# Reading a Small Interface: A Three-Helix Binder on a Morel I78 Proteinase Inhibitor

The surface covered here is mixed. At its centre a loop presents methionine, leucine, tyrosine and proline side chains, a greasy and partly aromatic patch. Around it lie charged groups, including an arginine on a neighbouring helix and another on a strand. A binder therefore has to satisfy two kinds of chemistry at once.

The target is proteinase inhibitor I78 from Morchella, and the binder is a 64-residue minibinder. Every structure and every binding outcome reported here is a computational prediction, not an experimental measurement. Whether any of these designs really binds is unknown.

Target sequence: MSDKQQREFNNLRDEQAAQNRGSMKEHWEAKLLGKKVVDGAVSEASTFSKNDLPSGHRVLGKDSMMTLDYRPERLNVHVDEDGTCNRISMG

Starting binder sequence: NLLEGVSPRVARVFRREFRRLKSSMARAMFIAYFRSVVSDPGVTDKEIADTLREMGEDLRAKYQ

In silico complex, binder last:
């Protein structure tokens, strides 16, 4: 395999991984935006339980400590003061 | 040099976001975060740029 072919393979792999992360972000935006994130069982359609989030996730509010690490596969659920999800990010 | 080896796209976004941070704490956190982001293999330049914009916004909201 030539050096050019190896670079082309690496680029395709990296672009696919970025696309997969973008798709995961969109998936969780559809499920979570506008919903109140709660600790317990879901009692209404306007809430979403933290127990149903993928492992390794974090819930970030306005007062949450800003983390200095980047984890490209980590789901970040941003919530406002009442616990309602207003943004999804990966990182 | 902190920006050595990064693409022009990433460098431009870093400089723009860093310039908009007024707090020394926020600036230090942004630099530490940048180092983490650019050290991860396989993350694309677009993803790095988007992530730096988001962190810049979050730090401005928290510290300004």
């Amino acid at each position: 395999m030539s050096d050019k072919q190896q670079r082309e393979f690496n680029n395709l792999r990296d672009e696919q991984a970025a696309q997969n992360r973008g798709s995961m972000k969109e998936h969780w935006e559809a499920k979570l935006l506008g919903k109140k994130v709660v600790d317990g069982a879901v009692s209404e359609a306007s809430t979403f339980s933290k127990n149903d989030l993928p492992s390794g996730h974090r819930v970030l509010g306005k007062d949450s400590m800003m983390t200095l690490d980047y984890r490209p596969e980590r789901l970040n659920v941003h919530v406002d003061e009442d616990g309602t999800c207003n943004r999804i990010s990966m990182g | 040099n902190l920006l050595e080896g990064v693409s022009p796209r990433v460098a431009r976004v870093f400089r723009r976001e860093f310039r908009r941070l007024k707090s020394s704490m926020a600036r230090a956190m942004f630099i530490a975060y940048f180092r983490s982001v650019v050290s991860d293999p396989g993350v694309t330049d677009k993803e790095i740029a988007d992530t730096l914009r988001e962190m810049g916004e979050d730090l401005r909201a928290k510290y300004q």

In the starting model, binder helix 2 lies along the loop. M29 and A32 meet target L68, Y33 reaches L68 and Y70, V37 rests on Y70, and S36 hydrogen-bonds to the backbone of Y70. The binder's loop places D40 and V43 near target P72. On helix 3, E47 forms a salt bridge with target R21, E54 and D58 do so with target R87, and M55, L59 and K62 surround target M66.

Each round below alters one or two binder residues and is compared with the baseline, the best design so far.

## T51H with M55Q

Both positions are on helix 3. T51 sits against target Y70, and M55 against target M66. The replacements are histidine at 51 and glutamine at 55.

The modelled interface improves, and the pair becomes the new baseline. H51 keeps the contact with Y70 and adds a hydrogen bond to it, while Q55 has only loose contact with M66 and T67. The histidine's ring and polar nitrogens plausibly suit a tyrosine, but the two changes came together, so neither can be given the credit.

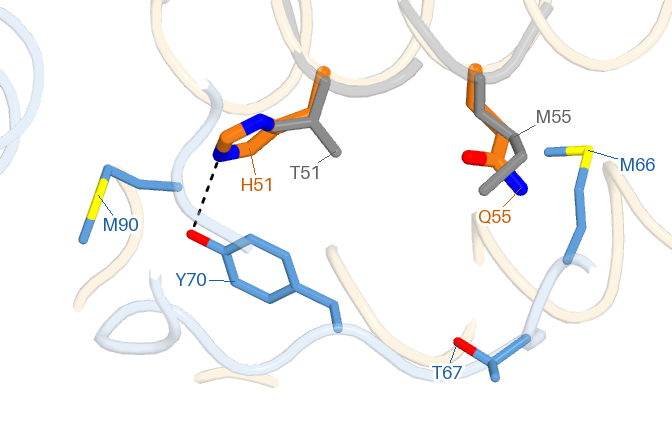
T51H and M55Q in close-up, with the old side chains in gray, the new ones in orange and target residues M66, T67, Y70 and M90 in blue. Here and below, any dashes link polar atoms that lie close in one sampled model; the text follows the consensus of the predictions, so the two can differ.

## D40T

D40 lies in the binder's loop, touching target Y70 and P72. Threonine is similar in size but carries no charge, and it has a methyl group.

This replacement is predicted to strengthen binding, and it joins the baseline. T40 touches the same two residues, and nearby the backbone of G42 gains a hydrogen bond to target R21. A likely reason is that a tyrosine and a proline offer little to balance aspartate's negative charge, whereas threonine's methyl group is at ease beside them.

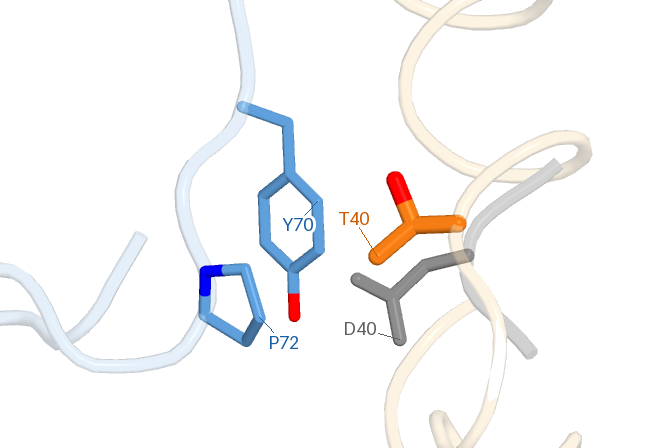
D40T in close-up, beside target residues Y70 and P72.

## A11R

A11 is on helix 1 and has no steady contact with the target. Arginine puts a long, positively charged side chain there.

Predicted affinity is essentially unchanged, and the baseline stays as it was. R11 finds no steady partner on the target either. The simplest inference is that this position lies too far from the interface for its side chain to matter much.

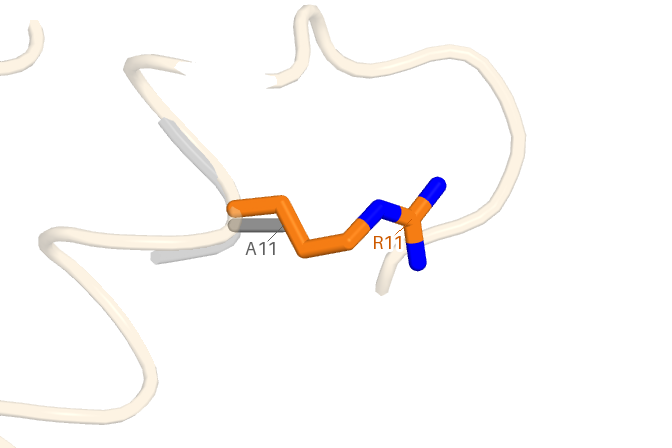
A11R in close-up, with no target residue near enough to be drawn.

## Y33E

Y33, in the middle of helix 2, rests against target Y70. Glutamate replaces its aromatic ring with a flexible, negatively charged chain.

The new design is expected to be a weaker binder, and it is not kept. E33 has only glancing contact with target L68, D69 and Y70. The negative charge is probably unwelcome here, next to the like-charged D69 and with greasy neighbours on either side.

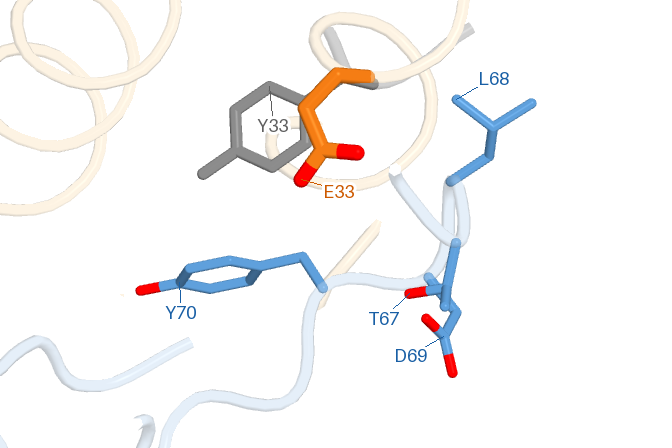
Y33E in close-up, with target residues T67, L68, D69 and Y70.

## K22R

K22 is in the loop between helices 1 and 2 and makes no steady contact with the target. Arginine preserves the positive charge and changes the shape of the group that carries it.

The model sees no real difference in binding, so the baseline is retained. R22 makes no steady contact either. Swapping one positive residue for another, away from the interface, would be expected to do little.

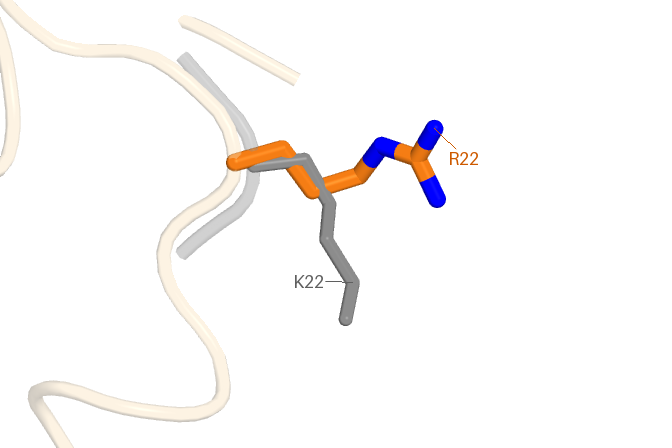
K22R in close-up, with no target residue near enough to be drawn.

## Y33N

Position 33 is tested again from the same baseline, where Y33 rests against target Y70. Asparagine is polar like glutamate, but smaller and neutral.

Predicted binding holds level, and the replacement is not adopted. The side chain of N33 hydrogen-bonds to the backbone of target L68 and D69, which may compensate for the lost ring. Elsewhere, H51 loses its hydrogen bond to Y70 and E54 loses its contacts with R87, exactly as with glutamate. Those losses therefore do not account for glutamate's poorer result; its charge is the likelier cause.

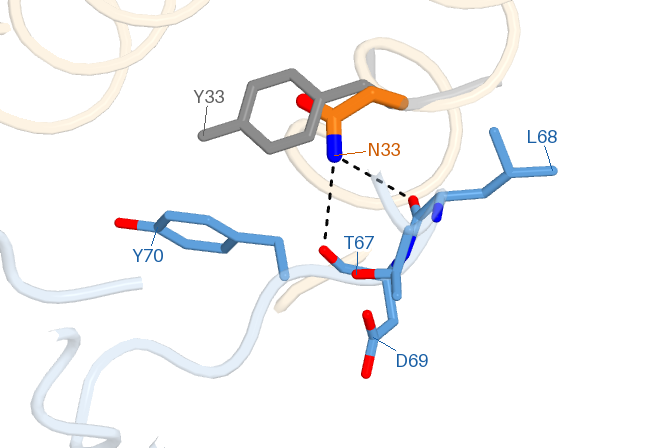
Y33N in close-up, with target residues T67, L68, D69 and Y70.

## E47S

E47, near the start of helix 3, lies against target A18 and forms a salt bridge with target R21. Serine is much shorter and uncharged.

The modelled interface deteriorates badly, and E47 stays. S47 has only slight contact with A18 and none with R21, and the hydrogen bond from the backbone of G42 to R21 disappears too. Losing the negative charge that faces an arginine is the probable reason.

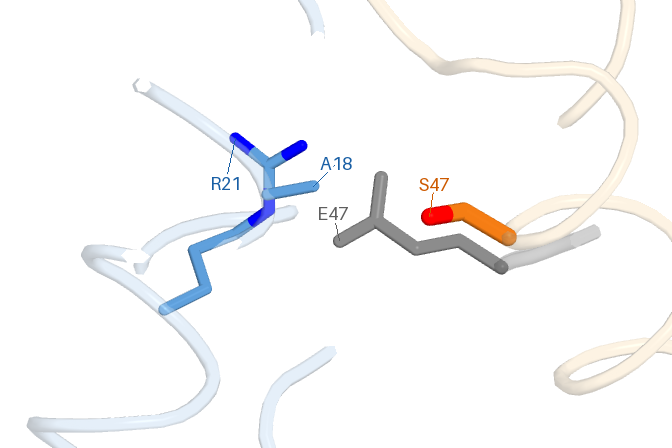
E47S in close-up, with target residues A18 and R21.

## V37L with D58Y

V37, on helix 2, rests on target Y70. D58, on helix 3, touches target M66 and forms a salt bridge with target R87. Leucine at 37 is a slightly larger aliphatic residue; tyrosine at 58 exchanges a charge for an aromatic ring.

Predicted affinity is far lower, and neither change is carried forward. L37 still meets Y70. Y58 keeps M66 and hydrogen-bonds to the backbone of target S64, but has no negative charge to offer R87. That loss may well contribute, though the pair cannot be separated.

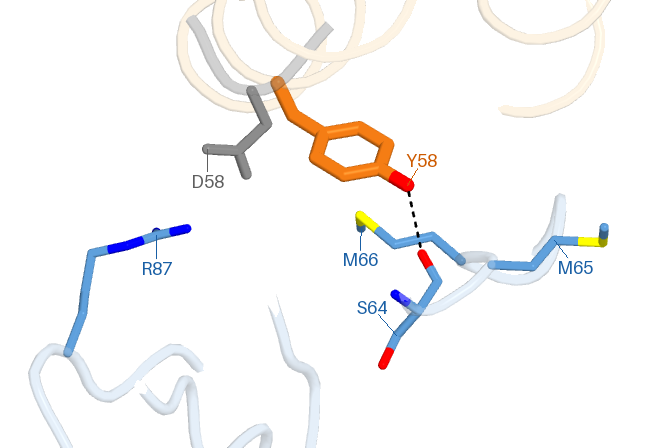
D58Y in close-up, with target residues S64, M65, M66 and R87.

## Y33I with V37A

These neighbours on helix 2 both lie against target Y70. Isoleucine at 33 is aliphatic and branched; alanine at 37 is smaller than valine.

The double replacement is expected to be a stronger binder, and it becomes the baseline. I33 now sits against target L68 instead of Y70, while A37 only grazes Y70. Several other contacts thin out, including the hydrogen bond between H51 and Y70. The contact pattern does not explain the gain, and it belongs to the pair rather than to either residue.

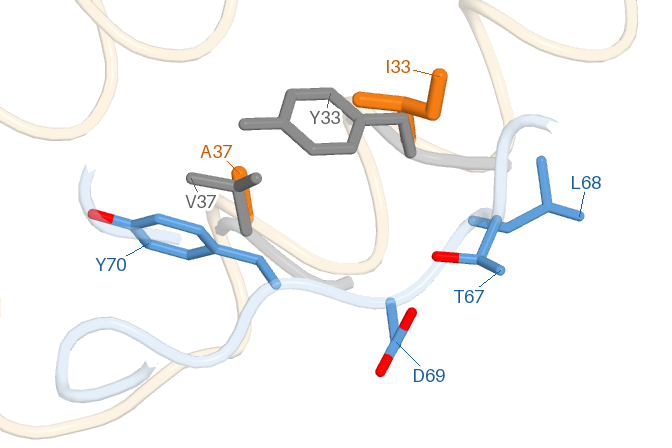
Y33I and V37A in close-up, with target residues T67, L68, D69 and Y70.

## S36N with Q55K

S36, on helix 2, hydrogen-bonds through its side chain to the backbone of target Y70. Q55, on helix 3, has loose contact with target M66 and T67. Asparagine is a bulkier polar residue, and lysine brings a positive charge.

Together they are predicted to weaken binding severely, and the baseline is unchanged. N36 loses the hydrogen bond and only brushes L68 and D69, while K55 comes close to target R58, which is also positive. A lost hydrogen bond and a repulsion between like charges are both plausible causes, and this round cannot apportion the blame.

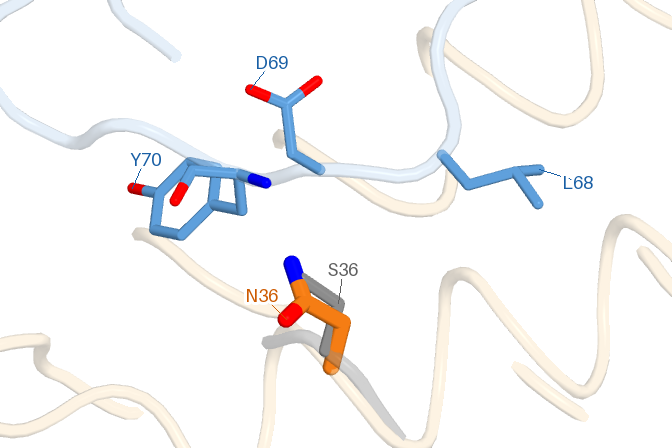
S36N in close-up, with target residues L68, D69 and Y70.

## V43L with H51R

V43, in the binder's loop, touches target Y70 and P72, and H51 lies against Y70. Leucine is slightly larger than valine; arginine is longer than histidine and firmly charged.

The modelled interface is much poorer, and both original residues are kept. L43 retains its two partners, and R51 still touches Y70 while hydrogen-bonding to the backbone of target D69. However, T40 loses Y70, and the backbone of G42 loses R21. The local contacts look adequate, so they do not explain the size of the drop.

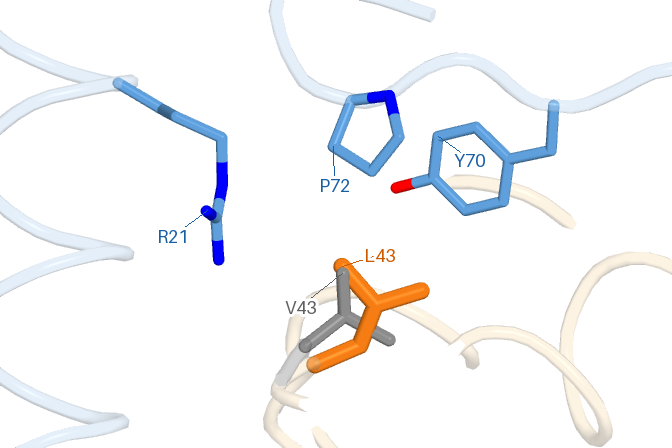
V43L in close-up, with target residues R21, Y70 and P72.

## G42R

G42 is a loop residue whose backbone hydrogen-bonds to target R21. Arginine adds a large, positive side chain where there was none.

Predicted binding is about the same, and glycine remains in the baseline. The backbone hydrogen bond survives. The new side chain lies against target R13, whose charge is also positive, so any benefit from the added contact may be offset by repulsion.

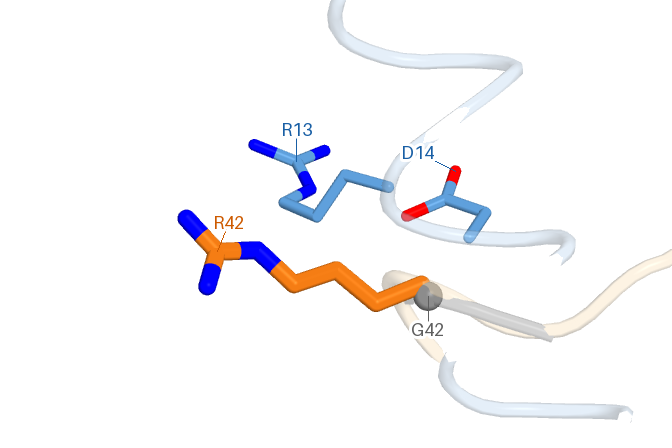
G42R in close-up, with target residues R13 and D14.

## E47R

E47 comes up again, with its contact to target A18 and its salt bridge to target R21. Arginine is long enough to reach across the surface, but reverses the charge.

The result is a lower predicted affinity, and the baseline keeps its glutamate. The side chain of R47 hydrogen-bonds to the backbone of target P72, and E54 picks up a salt bridge with target K25, yet neither appears to make up for the loss. As with serine, the negative charge facing R21 is gone.

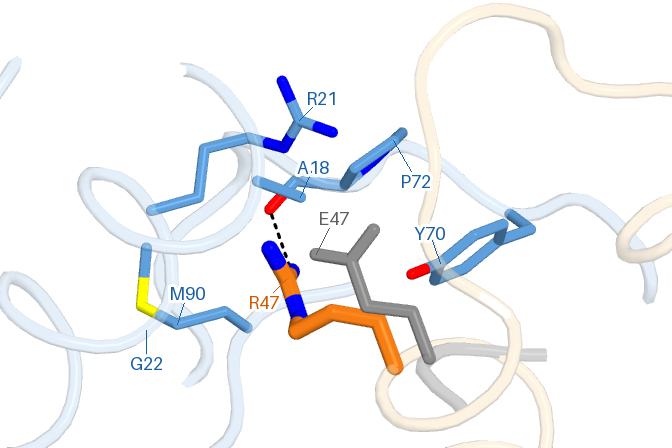
E47R in close-up, with target residues A18, R21, G22, Y70, P72 and M90.

## I33Y with E54Q

I33 sits against target L68, and E54 lies loosely near target R87 and S89. Tyrosine restores the original ring at 33, this time beside A37, and glutamine removes the charge at 54.

The pair is expected to be a weaker binder and is set aside. On paper it gains contacts: Y33 meets M66 and L68 and hydrogen-bonds to the backbone of T67, and Q54 hydrogen-bonds to R87. Meanwhile D58 loses M66, and binder K62 loses its hydrogen bonds to the target's backbone. The contacts give no clear verdict, and the two effects remain entangled.

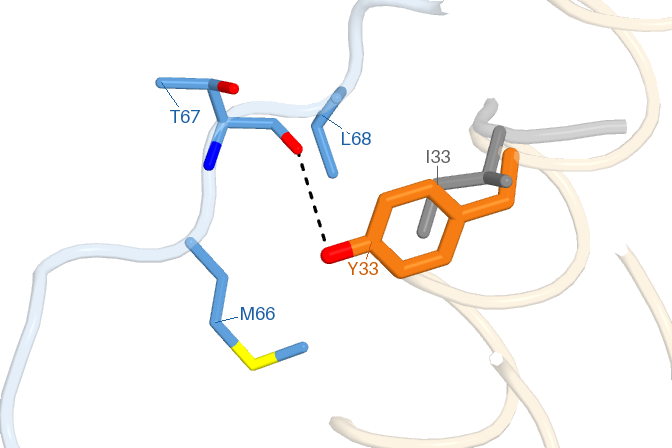
I33Y in close-up, with target residues M66, T67 and L68.

## K62E

Binder K62, near the end of helix 3, touches target M66, and its side chain hydrogen-bonds to the backbone of target K62 and S64. Glutamate is shorter and of opposite charge.

Predicted affinity barely moves, and lysine stays in the baseline. E62 makes no steady contact at all. The inference is that the lysine's hydrogen bonds contribute little in the model.

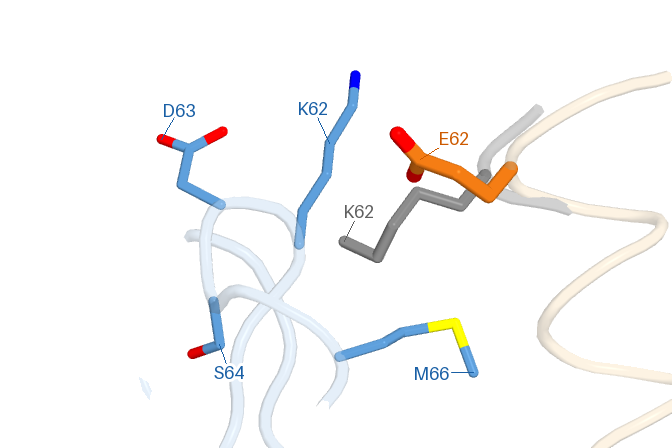
K62E in close-up, with target residues K62, D63, S64 and M66.

## I33L with V43L

I33 lies against target L68, and V43 against target Y70 and P72. Both become leucine, which is similarly greasy but branches farther along its side chain.

The modelled interface deteriorates, and the baseline stands. Both leucines touch the same target residues as before; the one contact that disappears is the hydrogen bond from the backbone of G42 to R21. The shape of the side chain may matter here as well as its greasiness, but the round does not show at which position.

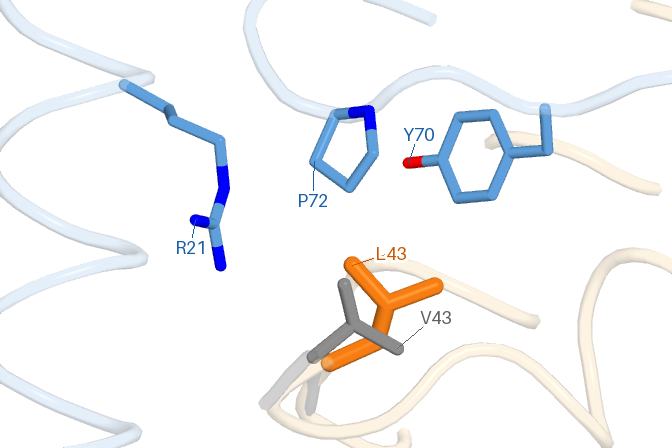
V43L in close-up, with target residues R21, Y70 and P72.

## H51T

H51 lies against target Y70. Threonine, the residue originally found here, is smaller and has no ring.

On its own, this replacement is predicted to weaken binding, so histidine is kept. T51 still touches Y70, and M29 regains M66, but D58 loses M66. The likely reason is that threonine offers the tyrosine less surface and no aromatic partner.

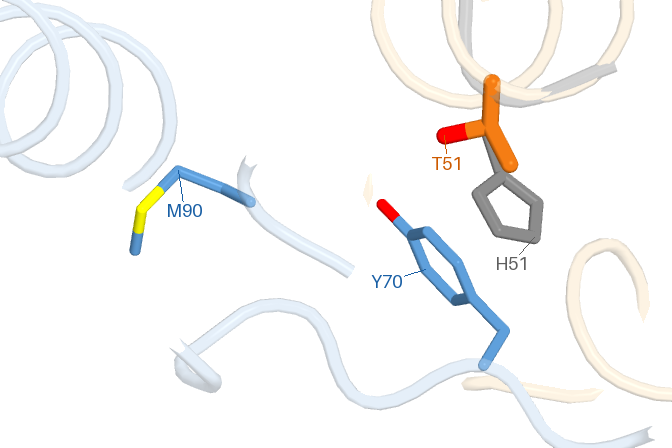
H51T in close-up, with target residues Y70 and M90.

## The best design

The best design is the baseline set by Y33I with V37A, which also carries T51H, M55Q and D40T. It is predicted to bind far more strongly than the start, and the model is confident of its interface.

Final binder sequence: NLLEGVSPRVARVFRREFRRLKSSMARAMFIAIFRSAVSTPGVTDKEIADHLREQGEDLRAKYQ

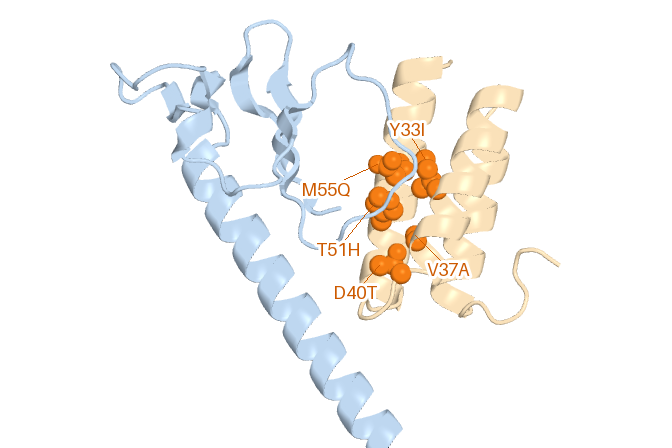
The whole final complex, with the target in pale blue, the binder in pale orange and the side chains that differ from the start as orange spheres.

## What this target wants from a binder

The predictions favor a negative charge facing target R21. Glutamate at 47 is the best-supported case, since a neutral and a positive replacement each did worse alone. Aspartate at 58, opposite R87, looks similar, but its only test was paired.

Around Y70 and P72, they favor histidine at 51 and an uncharged threonine at 40, both backed by single replacements. Valine at 43 is the safer choice over leucine, which appeared only in losing pairs. Serine at 36, bonded to the backbone of Y70, also seems worth keeping, with the same caution.

Against L68, position 33 favors isoleucine, though its gain came together with alanine at 37. Glutamate there is best avoided, while asparagine merely matched the original tyrosine. Lysine at 55, near target R58, is doubtful.

Positions 11, 22, 42 and 62 tolerated the changes tried, so they are places to adjust other properties rather than to seek affinity. The broader lesson is that adding contacts does not guarantee a better prediction: matching charge and shape at the central positions appears to count for more.